# Design review: a minibinder against a nuclear transport factor 2 family protein

Target, a nuclear transport factor 2 family protein: MDTEKPQLEAMVNEYFQGLHTGDANRLAPLFHRDCVLKAPDLRRTLDEWLADVTTRPIPAHIGHPENYRILRVELAGSQAMVKVACPLPHGNFIDYLGFLKEDGVWKIVNKMYAPVTT

Starting binder, 67 residues: GMTKAERYQRWGELKELYVAAEGQWLDAKARAAAGEDTPEIQQLIRDLRAEQQQLAAQMGELNLPIH

Predicted structure:
């Protein structure tokens, strides 16, 4: 039971590193094939999003600070929500990452996010 | 101000400039790593990184949900 939260946090840390380095190969395994990425007025398939990750400003290339943070982890059996902050070079975002555990494997099945203003 | 369509068009223009600057930056870094590590190439690397930073900031000003 107590091992699920560290697993989810490890996956989210890999998510941060995939974003930071623009590495679709690190990101893809974290996500369920059917994951939909959702923002106001924008819906993307996983493949569309992964292509975008590699063709936009890559934080590591420009020395962007790694200020990504896990804000909240809510676990309920085979489902979880992890809320994170992603201050990226091209925007500051809050993500609600929805996870399901299927056949013993956690995957992100939903990424819902919006830009934040300070 | 700009419409949503105009902001996406401008994003595309800035992305093309960013990709070009990134490519030149990667090339300059590869040259330095291969033995051409001169003060001039190091300055070029810094200038190209600054260009990438400026372009990323301009893309961020469009306030599009590209995450």
């Amino acid at each position: 039971m107590d091992t699920e939260k560290p697993q989810l946090e490890a996956m989210v840390n890999e998510y941060f590193q995939g974003l930071h380095t623009g590495d679709a190969n690190r990101l893809a395994p974290l996500f369920h094939r059917d994951c939909v990425l959702k923002a106001p007025d924008l819906r993307r398939t996983l493949d569309e999003w992964l292509a975008d990750v590699t063709t936009r400003p890559i934080p590591a290339h420009i020395g962007h600070p790694e200020n990504y943070r896990i804000l909240r982890v809510e676990l309920a059996g085979s489902q979880a929500m992890v809320k994170v902050a992603c201050p990226l070079p091209h925007g500051n975002f809050i993500d609600y990452l929805g996870f399901l555990k299927e056949d013993g494997v956690w995957k992100i099945v939903n990424k819902m996010y919006a830009p934040v203003t300070t | 101000g700009m419409t949503k369509a105009e902001r996406y068009q401008r994003w595309g223009e800035l992305k093309e400039l960013y990709v070009a600057a990134e490519g030149q930056w990667l090339d300059a870094k590869a040259r330095a790593a291969a033995g051409e590590d001169t003060p001039e190439i190091q300055q070029l690397i810094r200038d190209l990184r600054a260009e990438q930073q400026q372009l990323a900031a301009q893309m961020g000003e469009l306030n599009l949900p590209i995450h």

The binder began as two helices and a short C-terminal tail. The helices lay along the target's T55–I62 stretch and reached its P89–H90 loop, while binder K4 formed a salt bridge with target D41. The tail placed binder H67 in a pocket lined by target residues including L88, F93, D95, K111 and Y113.

All structures and outcomes here were computed rather than measured. Each variant was made from, and compared with, the current lead, meaning the best design up to that point.

## The helices and the target's H61–I62 patch

E22F, in helix 1, rendered the binder less potent in the prediction. The glutamate had hydrogen-bonded to target H61, whereas phenylalanine only rested against it. This suggested that a polar partner suited the histidine better than ring contact alone.

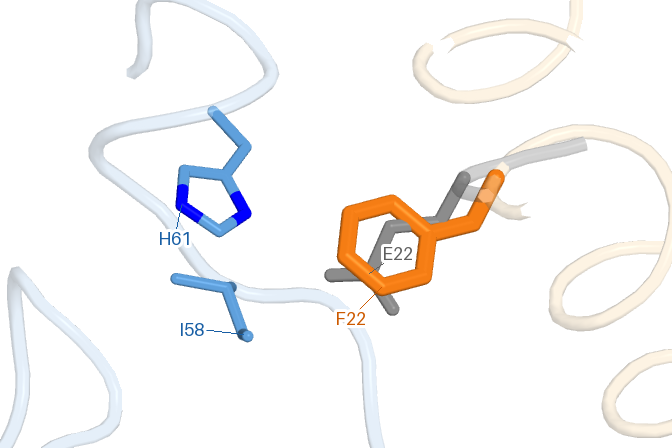
E22F beside target I58 and H61, with the old side chain in gray, the new one in orange and target residues in blue. Throughout, dashed lines are the polar contacts of just the one model drawn; the text counts only contacts that most of the models share.

With L44E, in helix 2, predicted binding stayed put. Neither residue made lasting contact with the target, which probably explained why the added charge mattered so little. The change was not kept.

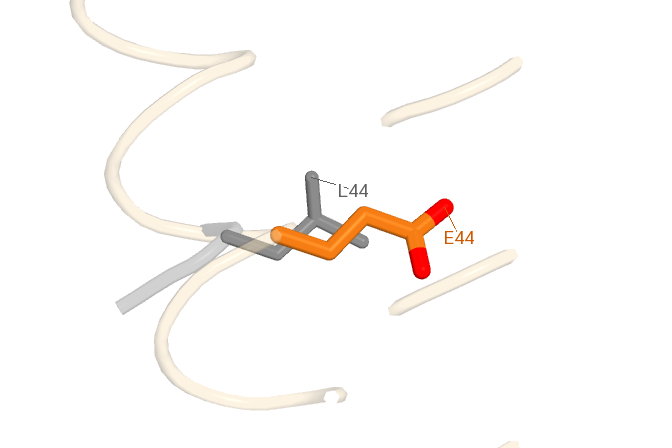
L44E, with no target residue near enough to be drawn.

A57L, also in helix 2, presumably left the binder on par with the current lead in modelled binding. The alanine had grazed target P89; leucine found no stable partner, and neighbouring binder A56 lost its own contact with P89. That contact appeared dispensable, and the lead was unchanged.

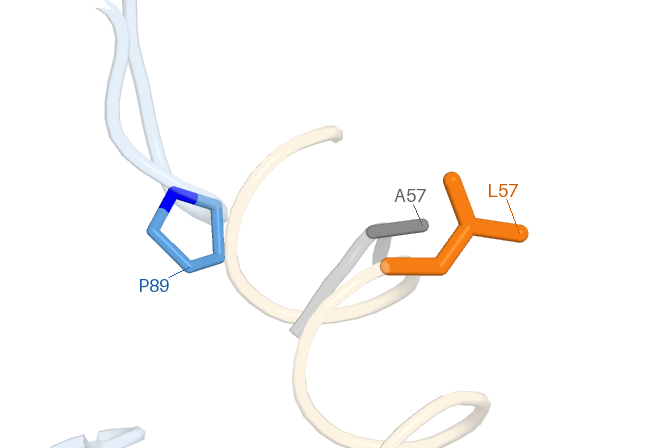
A57L near target P89.

Q53F seemed to diminish predicted affinity. From helix 2, the glutamine had both lain against target I62 and hydrogen-bonded to its backbone. Phenylalanine, whose side chain cannot form that bond, only brushed I62, so its extra hydrophobic surface apparently bought nothing in return.

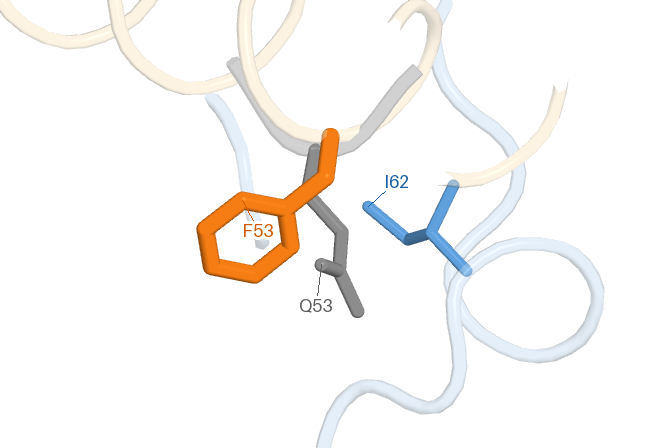
Q53F beside target I62.

For the variant combining K4A, W11L and Q53L, the computed result was a loss relative to the current lead. The original residues had supplied the salt bridge to target D41, packing against target H90 and the backbone bond to target I62. The variant could not be placed reliably on the target, so its contacts offered no explanation, and no single change could be blamed.

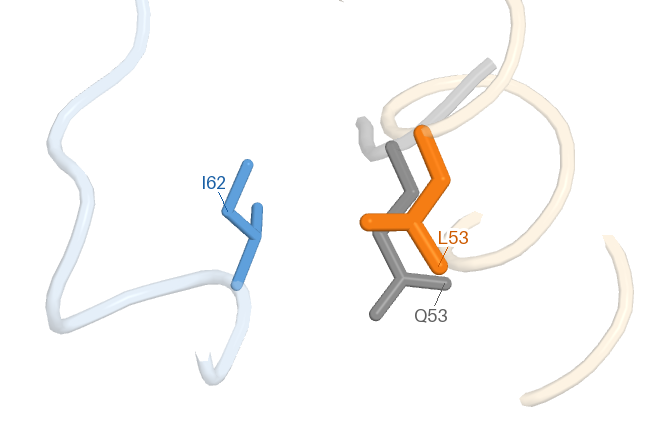
Q53L beside target I62.

Given Q52M, the binder was predicted to bind the target better. Both residues sat against target I62 from helix 2, but flexible, nonpolar methionine plausibly fitted the isoleucine better than an amide did. The gain came even though binder A56 lost contact with target P89. This variant became the current lead.

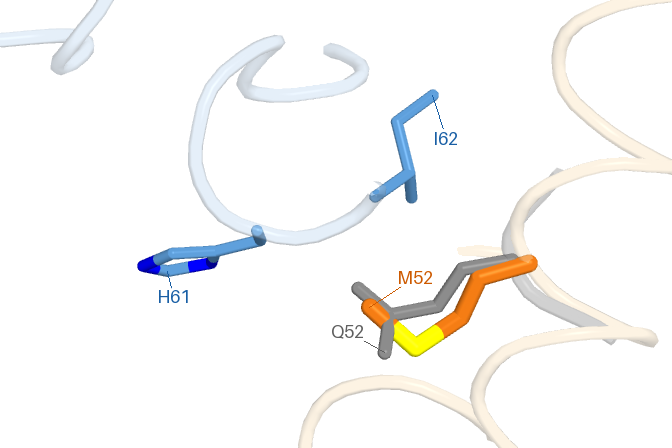
Q52M beside target H61 and I62.

Q58L rendered the binder neither more nor less potent in the model. This helix 2 position had no consistent target contact before or after, so the new nonpolar side chain apparently had nothing to cover. It was not carried forward.

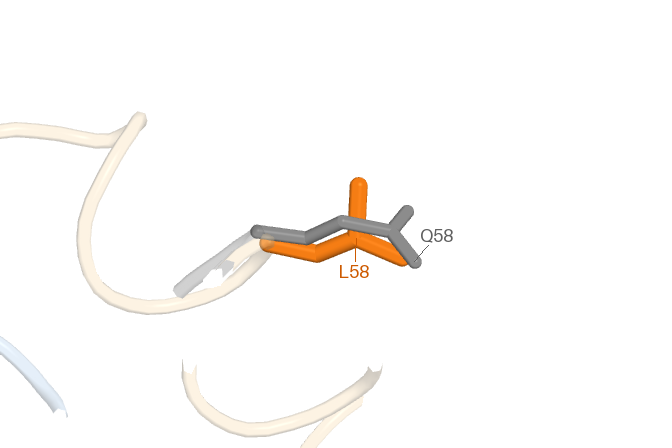
Q58L, with no target residue within drawing distance.

With G1S, V19Q and Q53R together, predicted binding went up. The binder's first residue remained uninvolved. In helix 1, V19 had only skimmed target T55, whereas Q19 hydrogen-bonded to its backbone. Binder R53 preserved the glutamine's packing and backbone bond at target I62, and binder A56 regained target P89. The new bond was a plausible contributor, but no change was tested alone. All three entered the current lead.

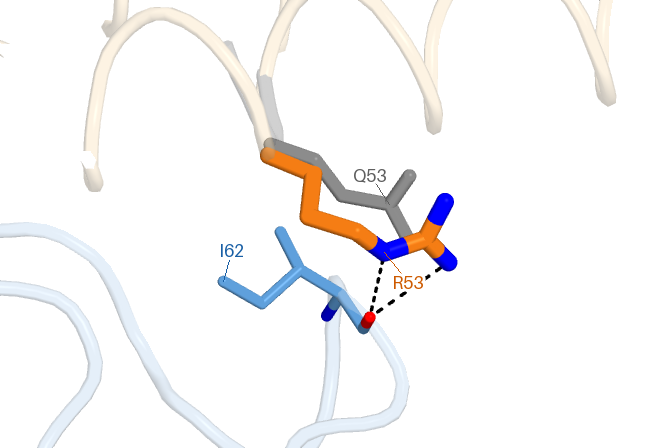
Q53R beside target I62.

## Around target R56, P57 and H90

In predicted binding, W11Y put the binder on par with the current lead. The helix 1 tryptophan had leaned on target H90, while the smaller tyrosine made only glancing contact with target R56 and H90. Elsewhere, binder K15 gained a salt bridge to target D52, and binder H67 a hydrogen bond to target Y15. These may have offset the lighter packing. The lead kept W11.

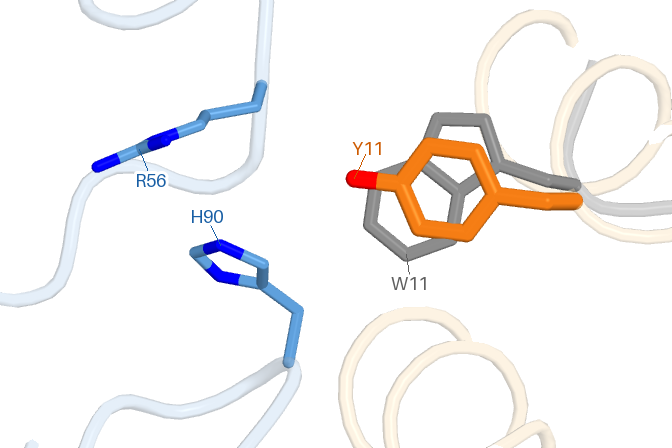
W11Y near target R56 and H90.

R49H, R53K and I66T together seemed to lower computed affinity. Binder H49 retained the arginine's bond to the target H61 backbone and its contact with target I62. Binder K53 still touched I62 but lost the bond to its backbone. In the tail, the backbone bond from position 66 moved from target H90 to R56. Binder H67 also gained a bond to target Y15, while binder A56 left target P89. The lost bond at position 53 echoed Q53F, although its share of the decline was not isolated.

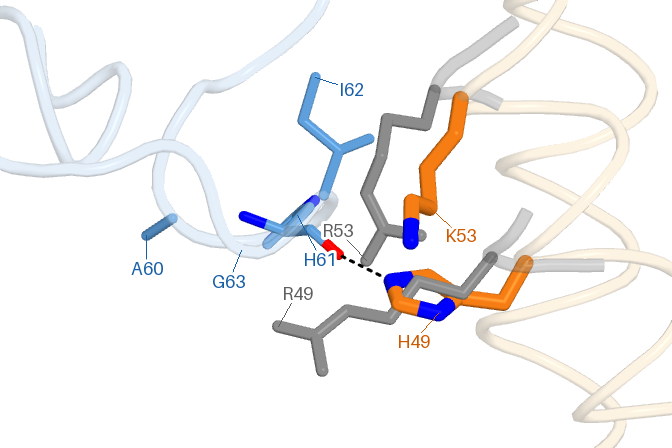
R49H and R53K alongside target A60, H61, I62 and G63.

The variant with Y18E, E22A and R49L showed a loss in predicted binding relative to the current lead. Binder E18 still met target P57 but lacked the tyrosine's bond to the target I58 backbone. Binder A22 no longer engaged target H61, and L49 kept its packing on target I62 without bonding to the H61 backbone. Binder Q19 also traded its bond to target T55 for simple contact. Stripping these hydrogen bonds together was the likely cause.

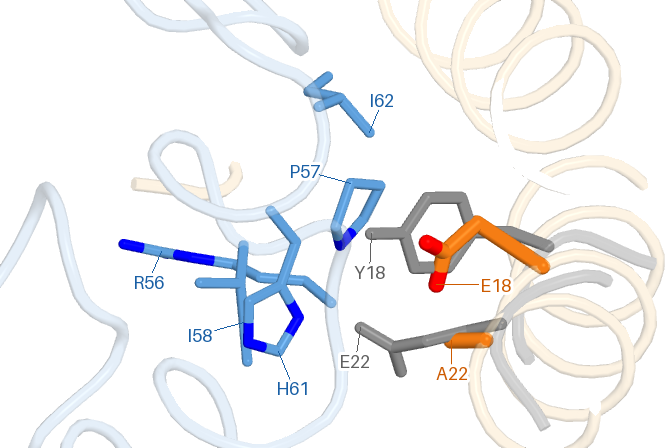
Y18E and E22A alongside target R56, P57, I58, H61 and I62.

## The tail pocket and the adjoining helical face

Given H67N, the binder was expected to bind no differently. The smaller terminal residue gave up contacts including target L19, C86 and L88, but stayed against F93 and Y113. Its side chain bonded to target D95 and K111, and its backbone to target R44, W49 and K111. Polar contacts may have compensated for a less filled pocket. The lead retained histidine.

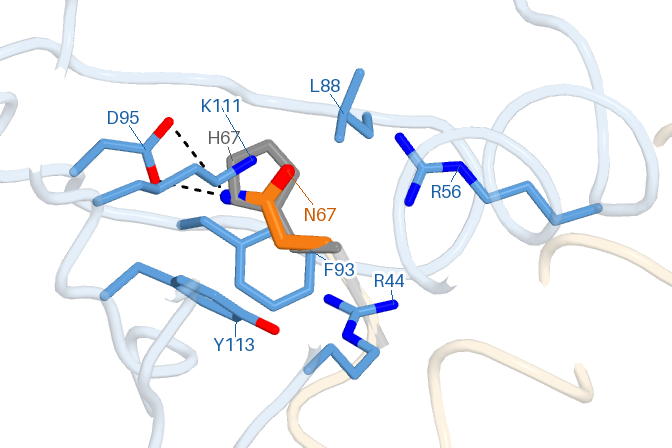
H67N among target R44, R56, L88, F93, D95, K111 and Y113.

W25Y, L26V and A56V together rendered the binder far less potent in the prediction. In helix 1, Y25 still lay against target H61, and V26 just reached it. In helix 2, V56 added target I62 and H90 to the alanine's contacts with P57 and P89, while binder P65 lost target L42. A branched side chain may have crowded a space suited to alanine, but the contacts did not establish which change caused so large a drop.

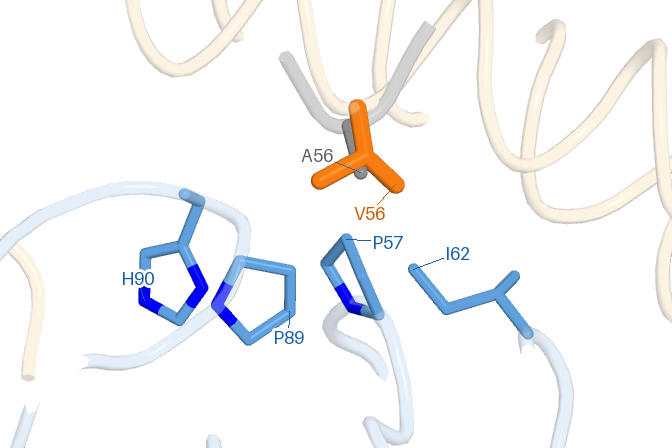
A56V among target P57, I62, P89 and H90.

With I66A, modelled binding held steady. This tail residue kept its backbone bond to target H90 and added one to target R56, and binder H67 gained a bond to target Y15. Position 66 appeared to work through its main chain, with little need for the isoleucine's bulk. The change was not adopted.

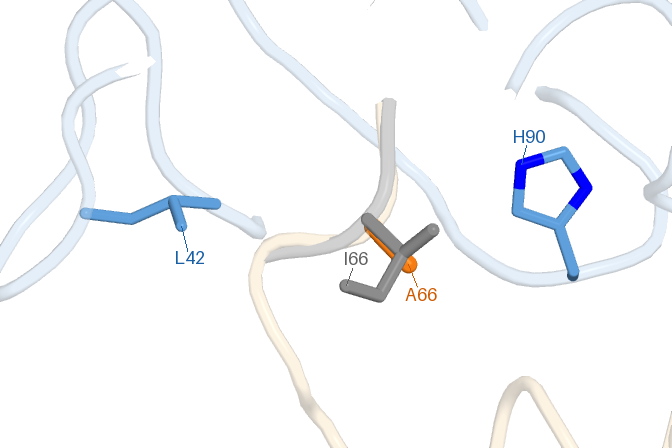
I66A near target L42 and H90.

L64Y, I66N and H67N, all in the tail, presumably made the binder inferior to the current lead in predicted binding. Position 64 stayed peripheral, its faint contacts shifting from target F93 and P115 to L42 and F93. Binder N66 added bonds to target R44 and R56. Binder N67 again filled less of the pocket, and this time lacked the side-chain bond to target K111. Since H67N alone had been neutral, the loss probably involved the other changes or their combination with it.

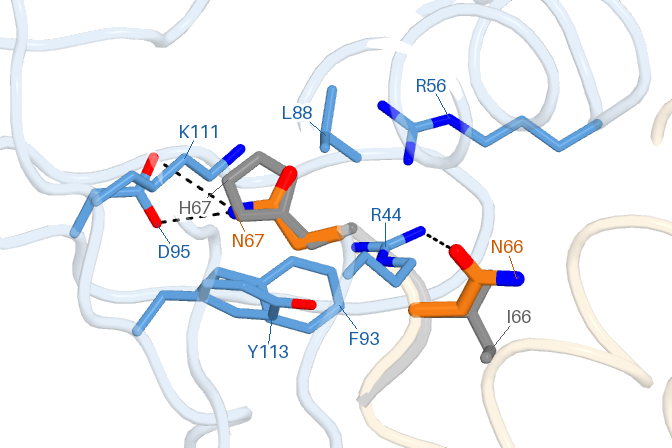
H67N and I66N among target R44, R56, L88, F93, D95, K111 and Y113.

## Helix 1 and the C terminus

W25N appeared to weaken predicted affinity. The tryptophan had rested against target H61, which the small asparagine did not engage, and binder Y18 also lost its bond to the target I58 backbone. The large ring may have both covered the histidine and steadied the nearby interface.

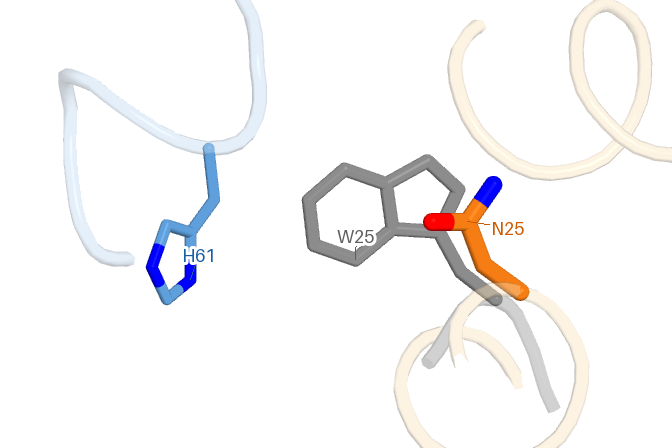
W25N near target H61.

For K4E, the computed result was parity with the current lead. Reversing the charge removed the salt bridge to target D41 and left no lasting contact in its place. That pairing seemingly contributed little, as is common for salt bridges exposed to water. The lead kept K4.

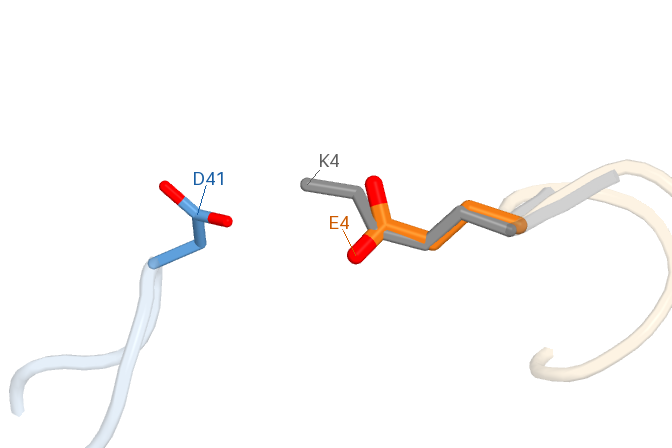
K4E near target D41.

Given Y18L, I66S and H67K, the binder was predicted to bind far worse. Binder L18 lay against target R56 and P57 but could not bond to the I58 backbone, and binder Q19 lost its bond to target T55. Binder S66 preserved the backbone bond to target H90. Binder K67 formed a salt bridge with target D95 and a hydrogen bond with target Y15, but brought its positive charge close to target K111. Repulsion and the lost helix 1 bonds could both have contributed.

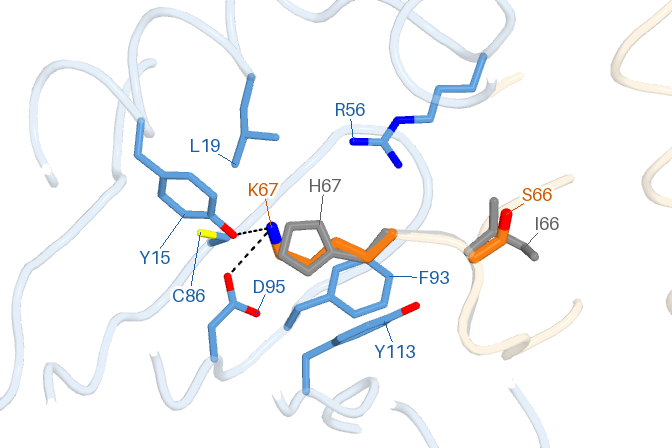
H67K and I66S among target Y15, L19, R56, C86, F93, D95 and Y113.

E22D rendered the binder more potent in the prediction. Aspartate kept the hydrogen bond to target H61 and also packed against it, as did binder L26. The shorter acid probably let helix 1 settle closer to the histidine without sacrificing the bond that phenylalanine and alanine had lost. This change was kept.

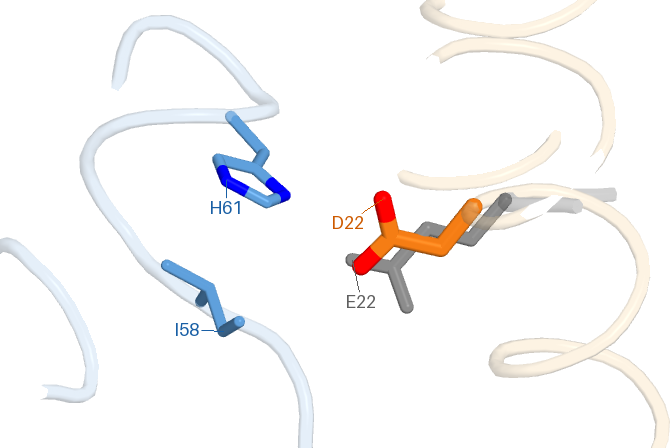
E22D beside target I58 and H61.

## The whole interface

The best design carried G1S, V19Q, E22D, Q52M and Q53R. It was predicted to bind far better than the starting binder, and its interface was modelled with confidence.

Final binder: SMTKAERYQRWGELKELYQAADGQWLDAKARAAAGEDTPEIQQLIRDLRAEMRQLAAQMGELNLPIH

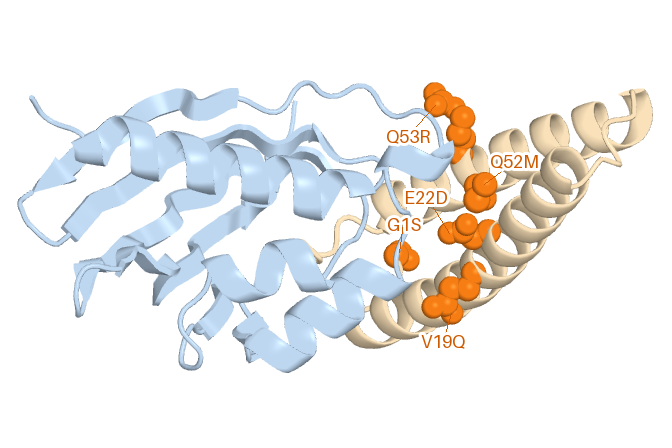
The final complex, with the target in pale blue, the binder in pale orange and side chains that differ from the start as orange spheres.

The predictions favored a close fit around target H61 and I62. Single changes supported a short acid at binder position 22, a large aromatic ring at 25, methionine at 52, and a side chain at 53 able to bond to the I62 backbone, as glutamine and arginine did. Combined changes suggested, less firmly, keeping binder Y18, Q19 and R49 for their bonds to the target backbone, and a small residue at 56. The tail pocket accepted histidine or asparagine at binder position 67, while position 66 seemed to need mainly its backbone.

The predictions argued against exchanging the helices' hydrogen bonds for nonpolar bulk or shrinking binder W25. They also gave tentative reasons to avoid crowding position 56 or placing a lysine beside target K111. The single changes tried at binder positions 4, 11, 44, 57 and 58 offered no predicted gain.